A lysine on a loop of the target, set between a tyrosine and an aspartate, lay in the middle of this binding site. The target was an NlpE N-terminal domain-containing protein from Moheibacter, and the binder was an antibody Fv with a heavy and a light chain. All the structures and binding effects described here were inferred by computation, and none was observed in an experiment.

Target sequence: MKILYFMLLLSSISFAQKQISLEEIPQNFDKKVTICDKIYGSYIIKSNGMTLLNVGKSYPDNPLTLAIFEKDLKNFSYIPADFLPEKSFCVTGKLILYKDKPEIILKSEKDIQIIENSQK

Starting antibody: VH: EVQLVESGGGLVQPGGSLRLSCAASGFTFSRYIMHWVRQAPGKGLEWVASISPKWRFTSYADSVKGRFTISADTSKNTAYLQMNSLRAEDTAVYYCARDGPGTTPETEYSSDLDYWGQGTLVTVSS VL: DIQMTQSPSSLSASVGDRVTITCRASQSIYNELAWYQQKPGKAPKLLIYSTSSLQSGVPSRFSGSRSGTDFTLTISSLQPEDFATYYCQQSDPGGRYTFGQGTKVEIK

This is the structural model for those sequences.
């Protein structure tokens, strides 16, 4: 009984989001993925209030950008542009190619998980 | 000087095929998304397809999906539109246009179709 | 796909008039709206990108604005060279582009 129940749980887990590296981005456009890395910087676009977060390297060499639209900032308990730089994290979302830049759009704090090796 | 020059238009019968070319110069081709936009006689603009040469990523309008194929050759700075199973409603002037990144974080996502070619006429008629 | 409803389809105006053209998006968009001018027998020319930014070499009498999903092109004082057809265009994150049906601006 326990072995059969365990196998059913494993089959359910097999539908979890695939974690990929930044090198695997070109093979995963339009797919929902998980990426874990570090945020190196941020920018807020003046004309539309969009927050941009640079993943893997600083602008302009960053392989991935996380974007948060101004209307979704209310779904974060912190200011993403101020808080997230220098954080290690995992993000889950649809990987898109937007204006020739690999991007994941965040809708809320639930889309990003901070990895703390924190020390005070 | 940025230039885009379309070629390959002409008269073709329904069900036929035609290949359009867009020769680009004056910019780093691989940094730009290339687009085809068509305009039927006396009608408005209709987006057809796009390609990112850097990422080899393509998109198509539903009206052409499965019949048209966009491609690019970065060694020749040229985009192509292979048009198969042509229909009368595909009759149009076909423009190529570029879509490029800005040069600052503020302008990175603000570029649109900033340069267009002269167009090449495709006529699909019996 | 996002649809762009452009109005009016045509208008008549005199040199010096203030002209306003509107595009309505069927869905929320990210300030990714552009405006193009097209004269007969010519390719379209980009006027405004990102809703309100003027393309290099475009006269300051052209301006763009937004209210919700309604986008507006304004020509503050129409000049003889501004008689043309105007198109709005949006780009979405999926890489698809959609044009409005056009507005022909004619001499009154």
């Amino acid at each position: 009984m326990k072995i059969l129940y365990f196998m059913l749980l494993l089959s359910s887990i097999s539908f979890a989001q695939k974690q990929i590296s930044l090198e695997e981005i070109p093979q995963n456009f339009d797919k929902k993925v998980t990426i874990c890395d570090k945020i190196y910087g941020s920018y807020i676009i003046k004309s539309n209030g969009m927050t941009l977060l640079n993943v893997g390297k600083s602008y302009p060499d960053n392989p991935l950008t996380l974007a948060i639209f101004e209307k979704d900032l209310k779904n974060f308990s912190y200011i993403p542009a101020d808080f997230l730089p220098e954080k290690s994290f995992c993000v889950t979302g649809k990987l898109i190619l937007y204006k020739d830049k690999p991007e994941i759009i965040l809708k809320s704090e639930k889309d990003i998980q901070i990895i703390e090796n924190s020390q005070k | 000087e940025v230039q885009l020059v379309e070629s390959g238009g002409g008269l073709v019968q329904p069900g036929g095929s035609l290949r359009l070319s867009c020769a680009a110069s004056g910019f780093t081709f691989s940094r730009y998304i290339m687009h085809w936009v068509r305009q039927a006689p006396g009608k408005g603009l209709e987006w057809v397809a796009s390609i990112s040469p850097k990422w080899r990523f393509t998109s198509y309008a539903d009206s052409v999906k499965g019949r048209f194929t966009i491609s690019a050759d970065t060694s020749k700075n040229t985009a192509y539109l292979q048009m198969n199973s042509l229909r009368a409603e595909d009759t149009a002037v076909y423009y190529c246009a570029r879509d490029g990144p800005g040069t600052t974080p503020e302008t990175e996502y603000s570029s649109d179709l900033d340069y267009w070619g002269q167009g090449t006429l495709v006529t699909v008629s019996s | 796909d996002i649809q762009m409803t452009q109005s009016p389809s045509s208008l008549s105006a005199s040199v010096g008039d203030r002209v306003t053209i509107t595009c309505r998006a069927s869905q929320s968009i990210y300030n990714e709206l552009a405006w193009y001018q097209q004269k007969p027998g010519k390719a379209p020319k980009l006027l405004i990108y990102s809703t309100s930014s003027l393309q290099s070499g475009v006269p300051s009498r052209f301006s763009g604005s937004r209210s919700g999903t309604d986008f507006t092109l304004t020509i503050s004082s129409l000049q003889p060279e501004d008689f043309a057809t105007y198109y709005c265009q949006q780009s979405d994150p999926g890489g698809r582009y959609t044009f409005g049906q056009g507005t022909k601006v004619e001499i009154k």

Residues are numbered sequentially along each chain. The lysine, target Lys99, formed a salt bridge with heavy Asp112 in the starting model. Heavy CDR-H2 lay against target Asp100 and a patch made of Pro26, Phe29, Leu97 and Pro102. The long CDR-H3 reached target Tyr43, Tyr59 and Lys101, while the light chain met target Tyr98 and Phe69. Each candidate carried one edit and was compared with the parent, meaning the best design up to that point.

The first candidate changed heavy tryptophan 55 to phenylalanine in CDR-H2 and ranked far lower. The tryptophan had rested against target Pro26, Phe29, Leu97, Asp100 and Pro102, with a hydrogen bond to the Asp100 backbone. Phenylalanine is smaller and has no ring NH to donate that bond. Either difference may have mattered, but the variant could not be placed reliably on the target, so its contacts were unknown.

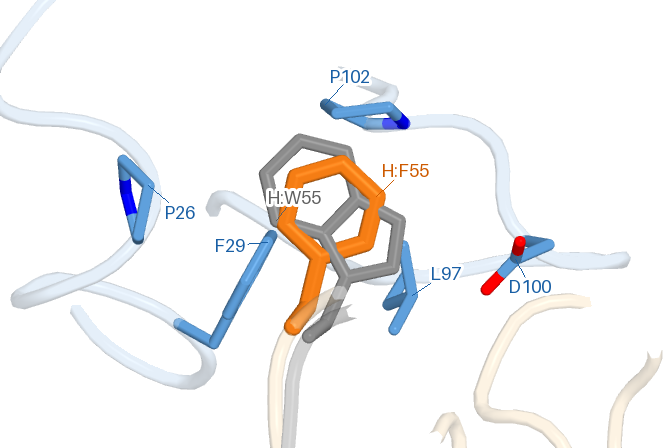
Heavy tryptophan 55 to phenylalanine, with the old side chain gray, the new one orange, and target Pro26, Phe29, Leu97, Asp100 and Pro102 blue. In every panel, a dashed line is a polar contact in that particular model; a bond that most other predictions lack is treated as absent in the text.

Nearby in the same loop, heavy phenylalanine 57 to proline ranked lower. The phenylalanine had covered target Phe29 and Leu97, whereas proline reached only Leu97. Heavy Tyr109 picked up a contact with target Ile45, but that apparently did not make up for losing an aromatic partner for Phe29. Proline may also have constrained the loop awkwardly.

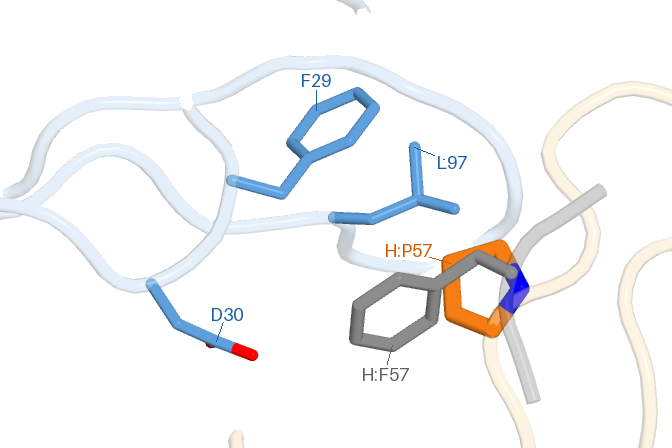
Heavy phenylalanine 57 to proline, beside target Phe29, Asp30 and Leu97.

Changing heavy phenylalanine 57 to histidine left the ranking about level. Histidine kept the contacts with target Phe29 and Leu97 and added a hydrogen bond to target Asp30. Taken with the proline result, this suggested that a flat ring spanning the patch was what counted, while the extra polar bond brought no clear benefit. The parent kept its phenylalanine.

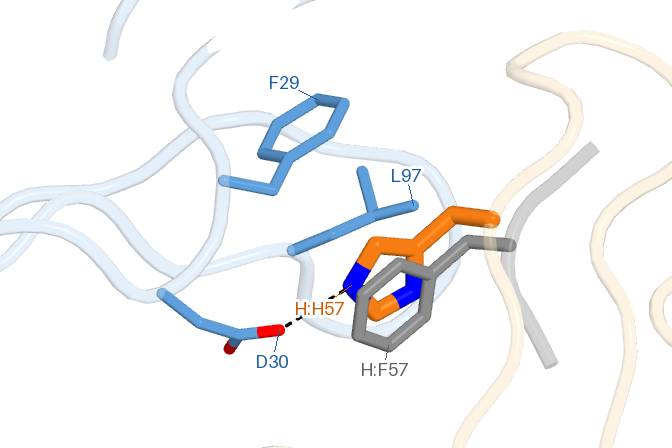
Heavy phenylalanine 57 to histidine, with target Phe29, Asp30 and Leu97.

In CDR-H1, heavy arginine 31 to isoleucine ranked lower. The arginine had only grazed target Asp100, and the variant gave no trustworthy pose, so contacts could not explain the drop. A positive charge near that aspartate may have helped even without a close pairing.

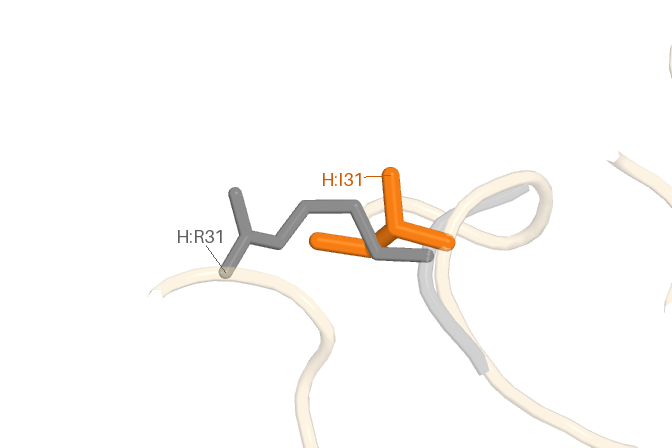
Heavy arginine 31 to isoleucine, with the variant laid onto the parent's pose and no target residue close enough to draw.

The candidate with heavy proline 105 to isoleucine, in CDR-H3, also ranked lower. Proline had sat against target Tyr43 and Tyr59. Isoleucine kept both and reached target Leu52 as well, and light Tyr30 gained a contact with target Lys71. Since the contacts only grew, the cost may have lain in the loop itself, whose shape the rigid proline could have helped to hold.

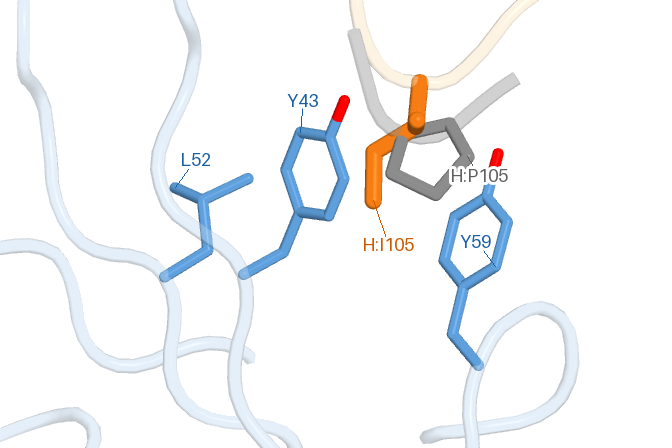
Heavy proline 105 to isoleucine, among target Tyr43, Leu52 and Tyr59.

Light isoleucine 29 to phenylalanine, in CDR-L1, ranked higher and became the parent. The isoleucine had made no lasting contact with the target, and the new ring just brushed target Phe69. Elsewhere, light Pro93 gained a contact with target Ile105, while heavy Glu106 let go of target Ile45 and Lys46. So light a touch seemed too little to explain the gain, and the larger side chain may instead have adjusted how the light chain's loops sat on the target.

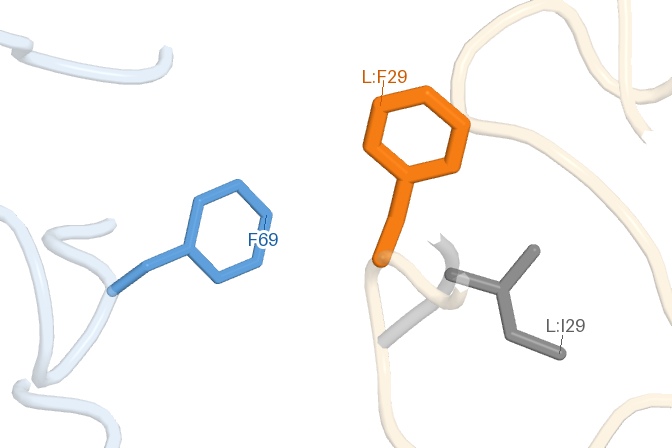
Light isoleucine 29 to phenylalanine, near target Phe69.

On this new parent, light proline 93 to histidine in CDR-L3 ranked lower. The proline had touched target Ile105. Histidine kept that contact, added target Ile96 and Tyr98, and formed a hydrogen bond to target Glu103. At the same time, light Tyr30 lost its own bond to Glu103 and its packing against target Met50 and Tyr98. The histidine appeared to have won its contacts at the expense of a better placed neighbor.

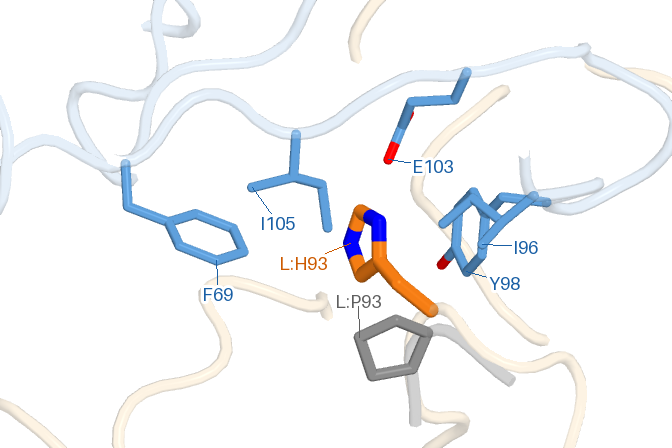
Light proline 93 to histidine, with target Phe69, Ile96, Tyr98, Glu103 and Ile105.

Heavy isoleucine 33 to methionine made little difference to the ranking and was not kept. Both side chains lay against target Lys99 and Asp100 from CDR-H1, and heavy Glu106 regained contacts with target Ile45 and the Lys46 backbone. A medium-sized nonpolar side chain seemed to serve here whether branched or straight.

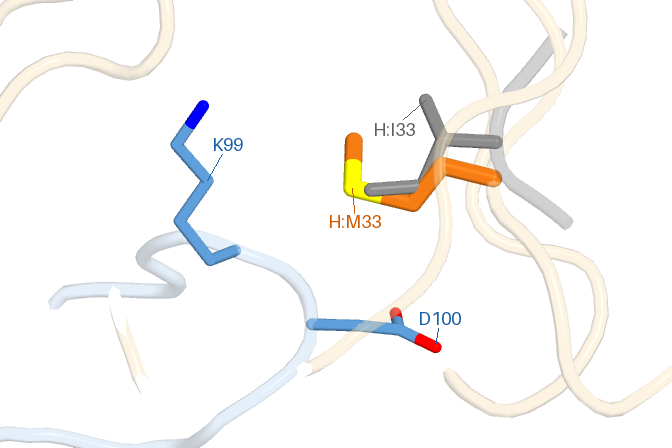
Heavy isoleucine 33 to methionine, against target Lys99 and Asp100.

With light tyrosine 30 to proline, in CDR-L1, the design ranked lower. The tyrosine had packed against target Met50, Phe69 and Tyr98 and hydrogen-bonded to target Glu103, while its backbone bonded to target Asn48. Proline held on to Asn48, Met50 and Phe69 but reached neither Tyr98 nor Glu103. New polar contacts elsewhere, including a salt bridge from heavy Asp112 to target Lys99, apparently could not replace the long ring and its hydroxyl.

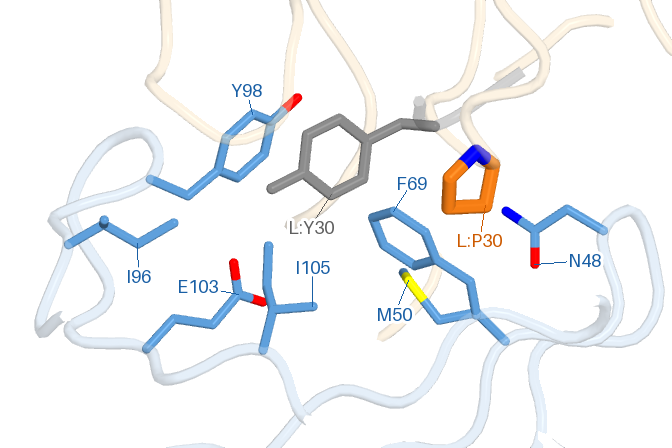
Light tyrosine 30 to proline, with target Asn48, Met50, Phe69, Ile96, Tyr98, Glu103 and Ile105.

Heavy glycine 100 to serine, in CDR-H3, ranked higher and was carried forward. Both residues bonded to target Lys99 through their backbone, so the new side chain added no contact of its own. Farther along the loop, heavy Glu108 recovered a hydrogen bond to target Tyr59 that had been present at the start. Serine allows fewer backbone shapes than glycine and may have steadied the loop in a useful one.

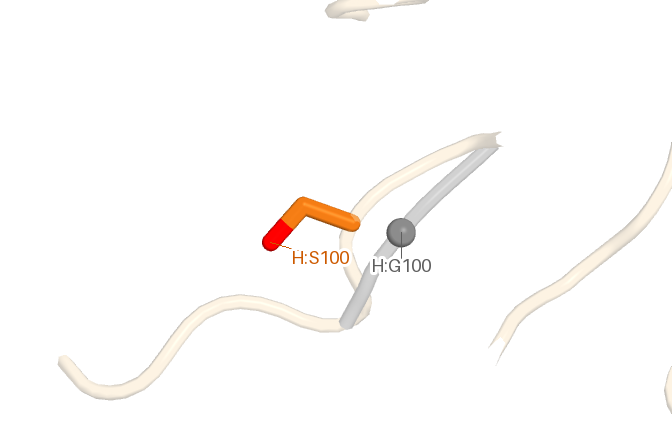
Heavy glycine 100 to serine, with no target residue close enough to draw.

The next candidate, light tyrosine 30 to methionine, ranked lower. The backbone bond to target Asn48 survived, but the packing against target Met50 and Phe69 and the hydrogen bond to target Glu103 all disappeared. A flexible, greasy chain was evidently a poor substitute for a flat ring with a polar tip.

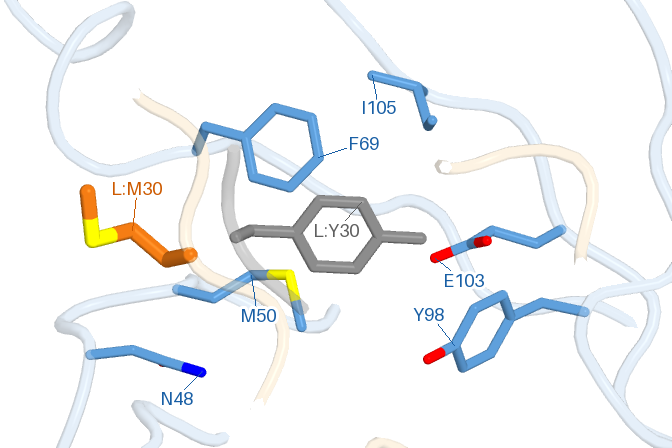
Light tyrosine 30 to methionine, with target Asn48, Met50, Phe69, Tyr98, Glu103 and Ile105.

Light aspartate 92 to asparagine, in CDR-L3, ranked higher and joined the parent. Neither residue did more than skim target Tyr98, and the only contact gained was packing between light Tyr30 and target Glu103. The edit removed a negative charge while keeping nearly the same shape, which may have eased repulsion from that glutamate. The contacts alone did not establish a cause.

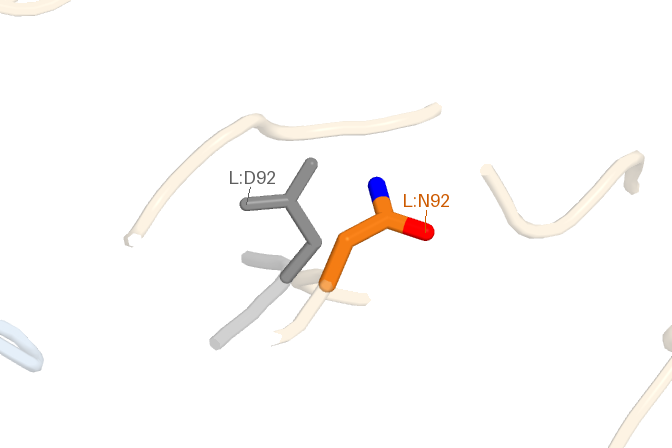
Light aspartate 92 to asparagine, with no target residue near enough to be shown.

When the edit was light tyrosine 30 to aspartate, the candidate ranked far lower. Aspartate still touched target Phe69 and found a hydrogen bond to the backbone of target Glu70, but it gave up target Asn48, Met50, Tyr98 and Glu103. Like proline and methionine, it failed to bridge the nonpolar surface and Glu103. It also brought a negative charge toward an acidic residue, which could explain the steeper fall.

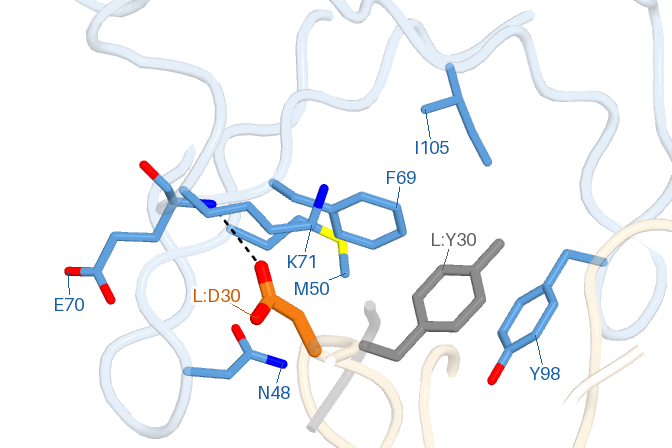
Light tyrosine 30 to aspartate, with target Asn48, Met50, Phe69, Glu70, Lys71, Tyr98 and Ile105.

Heavy tyrosine 109 to phenylalanine removed just a hydroxyl from CDR-H3 and ranked far lower. The tyrosine had nestled among target Ile45, Met50, Leu52, Tyr98 and Lys101. Phenylalanine lost Met50 and Lys101 and touched target Glu103 instead, while heavy Lys54 slipped off target Asp100. The hydroxyl had no steady hydrogen bond in the parent, so the size of the drop was only partly explained. It may have helped seat the ring in a pocket with a charged rim.

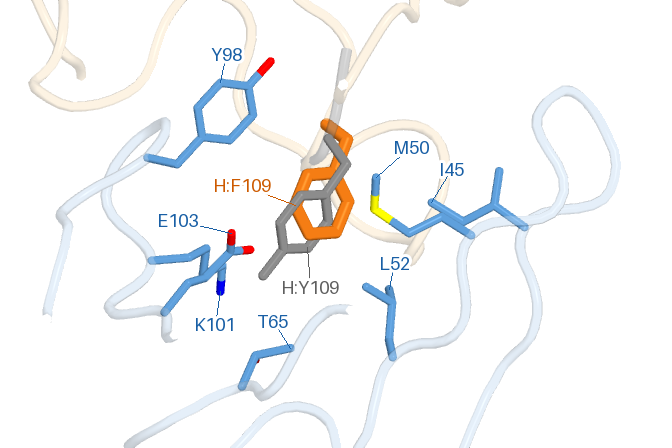
Heavy tyrosine 109 to phenylalanine, among target Ile45, Met50, Leu52, Thr65, Tyr98, Lys101 and Glu103.

Next door, heavy glutamate 108 to glutamine likewise ranked far lower. The glutamate had hydrogen-bonded to target Tyr59 and lain against both Tyr59 and Lys101, but glutamine kept only the Lys101 contact. Heavy Tyr109 also traded Lys101 for target Glu103, and light Glu32 lost a bond to target Asn48. The negative charge probably mattered, since a carboxylate accepts a tyrosine's hydrogen bond well and complements a nearby lysine.

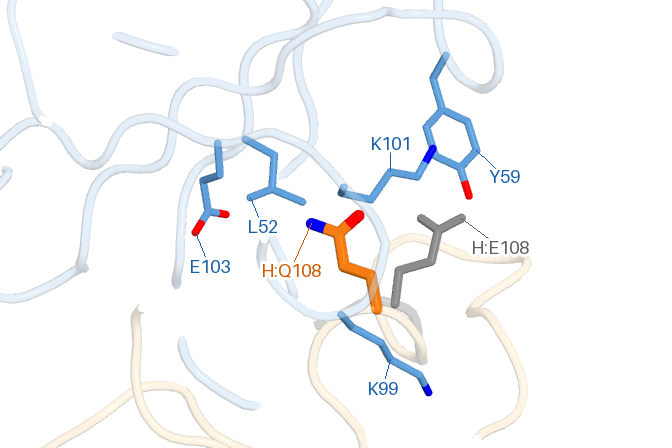
Heavy glutamate 108 to glutamine, with target Leu52, Tyr59, Lys99, Lys101 and Glu103.

Heavy tryptophan 55 to phenylalanine was tried again on the current parent, and it ranked lower. This time there was a pose to inspect. Phenylalanine touched the same target residues as tryptophan, namely Pro26, Phe29, Leu97, Asp100 and Pro102, but the hydrogen bond to the Asp100 backbone was gone. That pointed to the indole NH, perhaps along with the broader ring, as tryptophan's advantage in both comparisons.

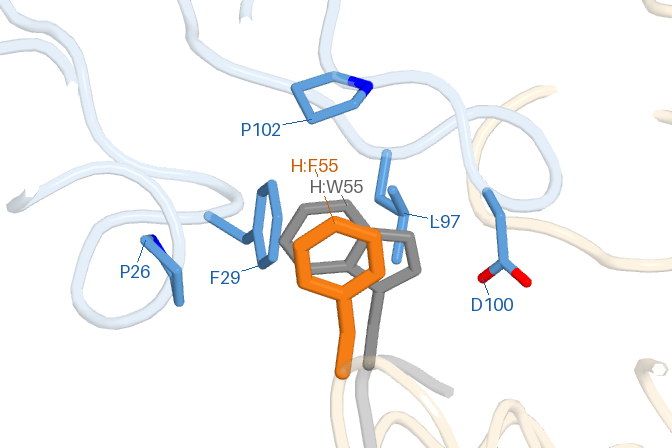
Heavy tryptophan 55 to phenylalanine on the later parent, with target Pro26, Phe29, Leu97, Asp100 and Pro102.

Light glycine 95 to glutamate, in CDR-L3, ranked lower. Glycine had made glancing contact with target Leu97, and glutamate found no stable partner. Heavy Glu106 and Tyr109 gained some contacts, but the backbones of heavy Ser100 and Thr107 lost their bonds to target Lys99, and heavy Lys54 left target Asp100. The added bulk or charge seemed to unsettle the grip on the central loop.

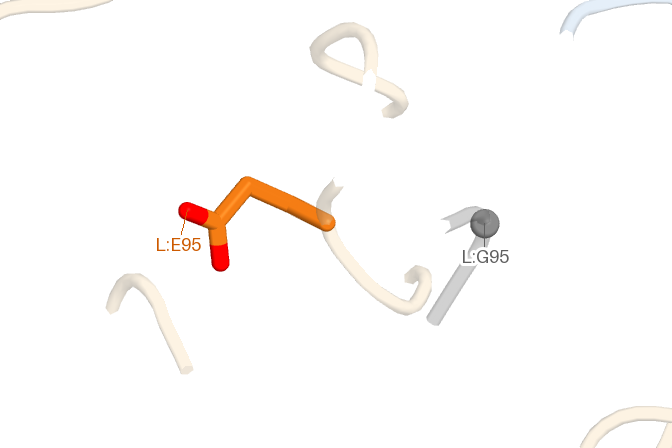
Light glycine 95 to glutamate, with the parent laid onto the new pose and no target residue close enough to draw.

The best design overall combined light isoleucine 29 to phenylalanine, heavy glycine 100 to serine and light aspartate 92 to asparagine. It ranked far higher than the start, and its interface was predicted with confidence.

Final antibody: VH: EVQLVESGGGLVQPGGSLRLSCAASGFTFSRYIMHWVRQAPGKGLEWVASISPKWRFTSYADSVKGRFTISADTSKNTAYLQMNSLRAEDTAVYYCARDSPGTTPETEYSSDLDYWGQGTLVTVSS VL: DIQMTQSPSSLSASVGDRVTITCRASQSFYNELAWYQQKPGKAPKLLIYSTSSLQSGVPSRFSGSRSGTDFTLTISSLQPEDFATYYCQQSNPGGRYTFGQGTKVEIK

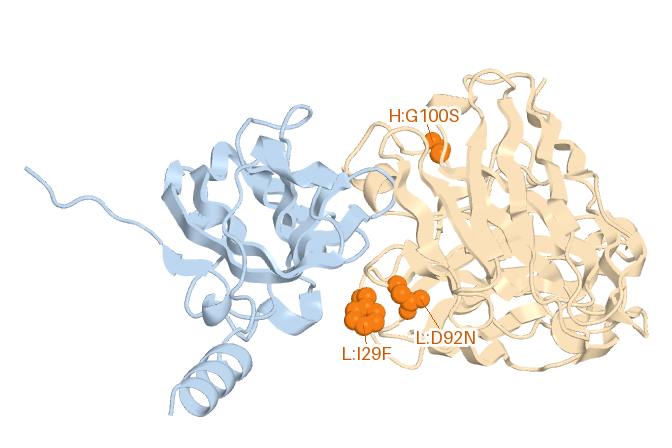
The whole final complex, with the target pale blue, the antibody pale orange and the side chains that differ from the start as orange spheres.

The predictions favored a binder that enclosed target Lys99, which in the final model met a salt bridge from heavy Asp99 and hydrogen bonds from the backbones of heavy Ser100, Thr107 and Ser110. Around it, they favored tryptophan at heavy 55 to cover the nonpolar patch and bond to the target's Asp100 backbone, with a flat ring at heavy 57 against target Phe29 and Leu97. In CDR-H3, they preferred proline at heavy 105, a negatively charged glutamate at heavy 108 facing target Tyr59 and Lys101, and tyrosine at heavy 109 in the pocket by target Met50 and Leu52. Light 30 did best as tyrosine, spanning target Phe69, Tyr98 and Glu103, while heavy 33 accepted either isoleucine or methionine.

The predicted gains came from positions with little direct side-chain contact: a larger aromatic at light 29, serine in place of glycine at heavy 100 and a neutral amide at light 92. The models argued against trimming the aromatic anchors, neutralizing heavy Glu108, making heavy Arg31 nonpolar, crowding light 93, or placing acids at light 30, 92 or 95. Extra contacts alone did not reliably improve predicted binding, especially when they displaced a neighbor that already fitted well.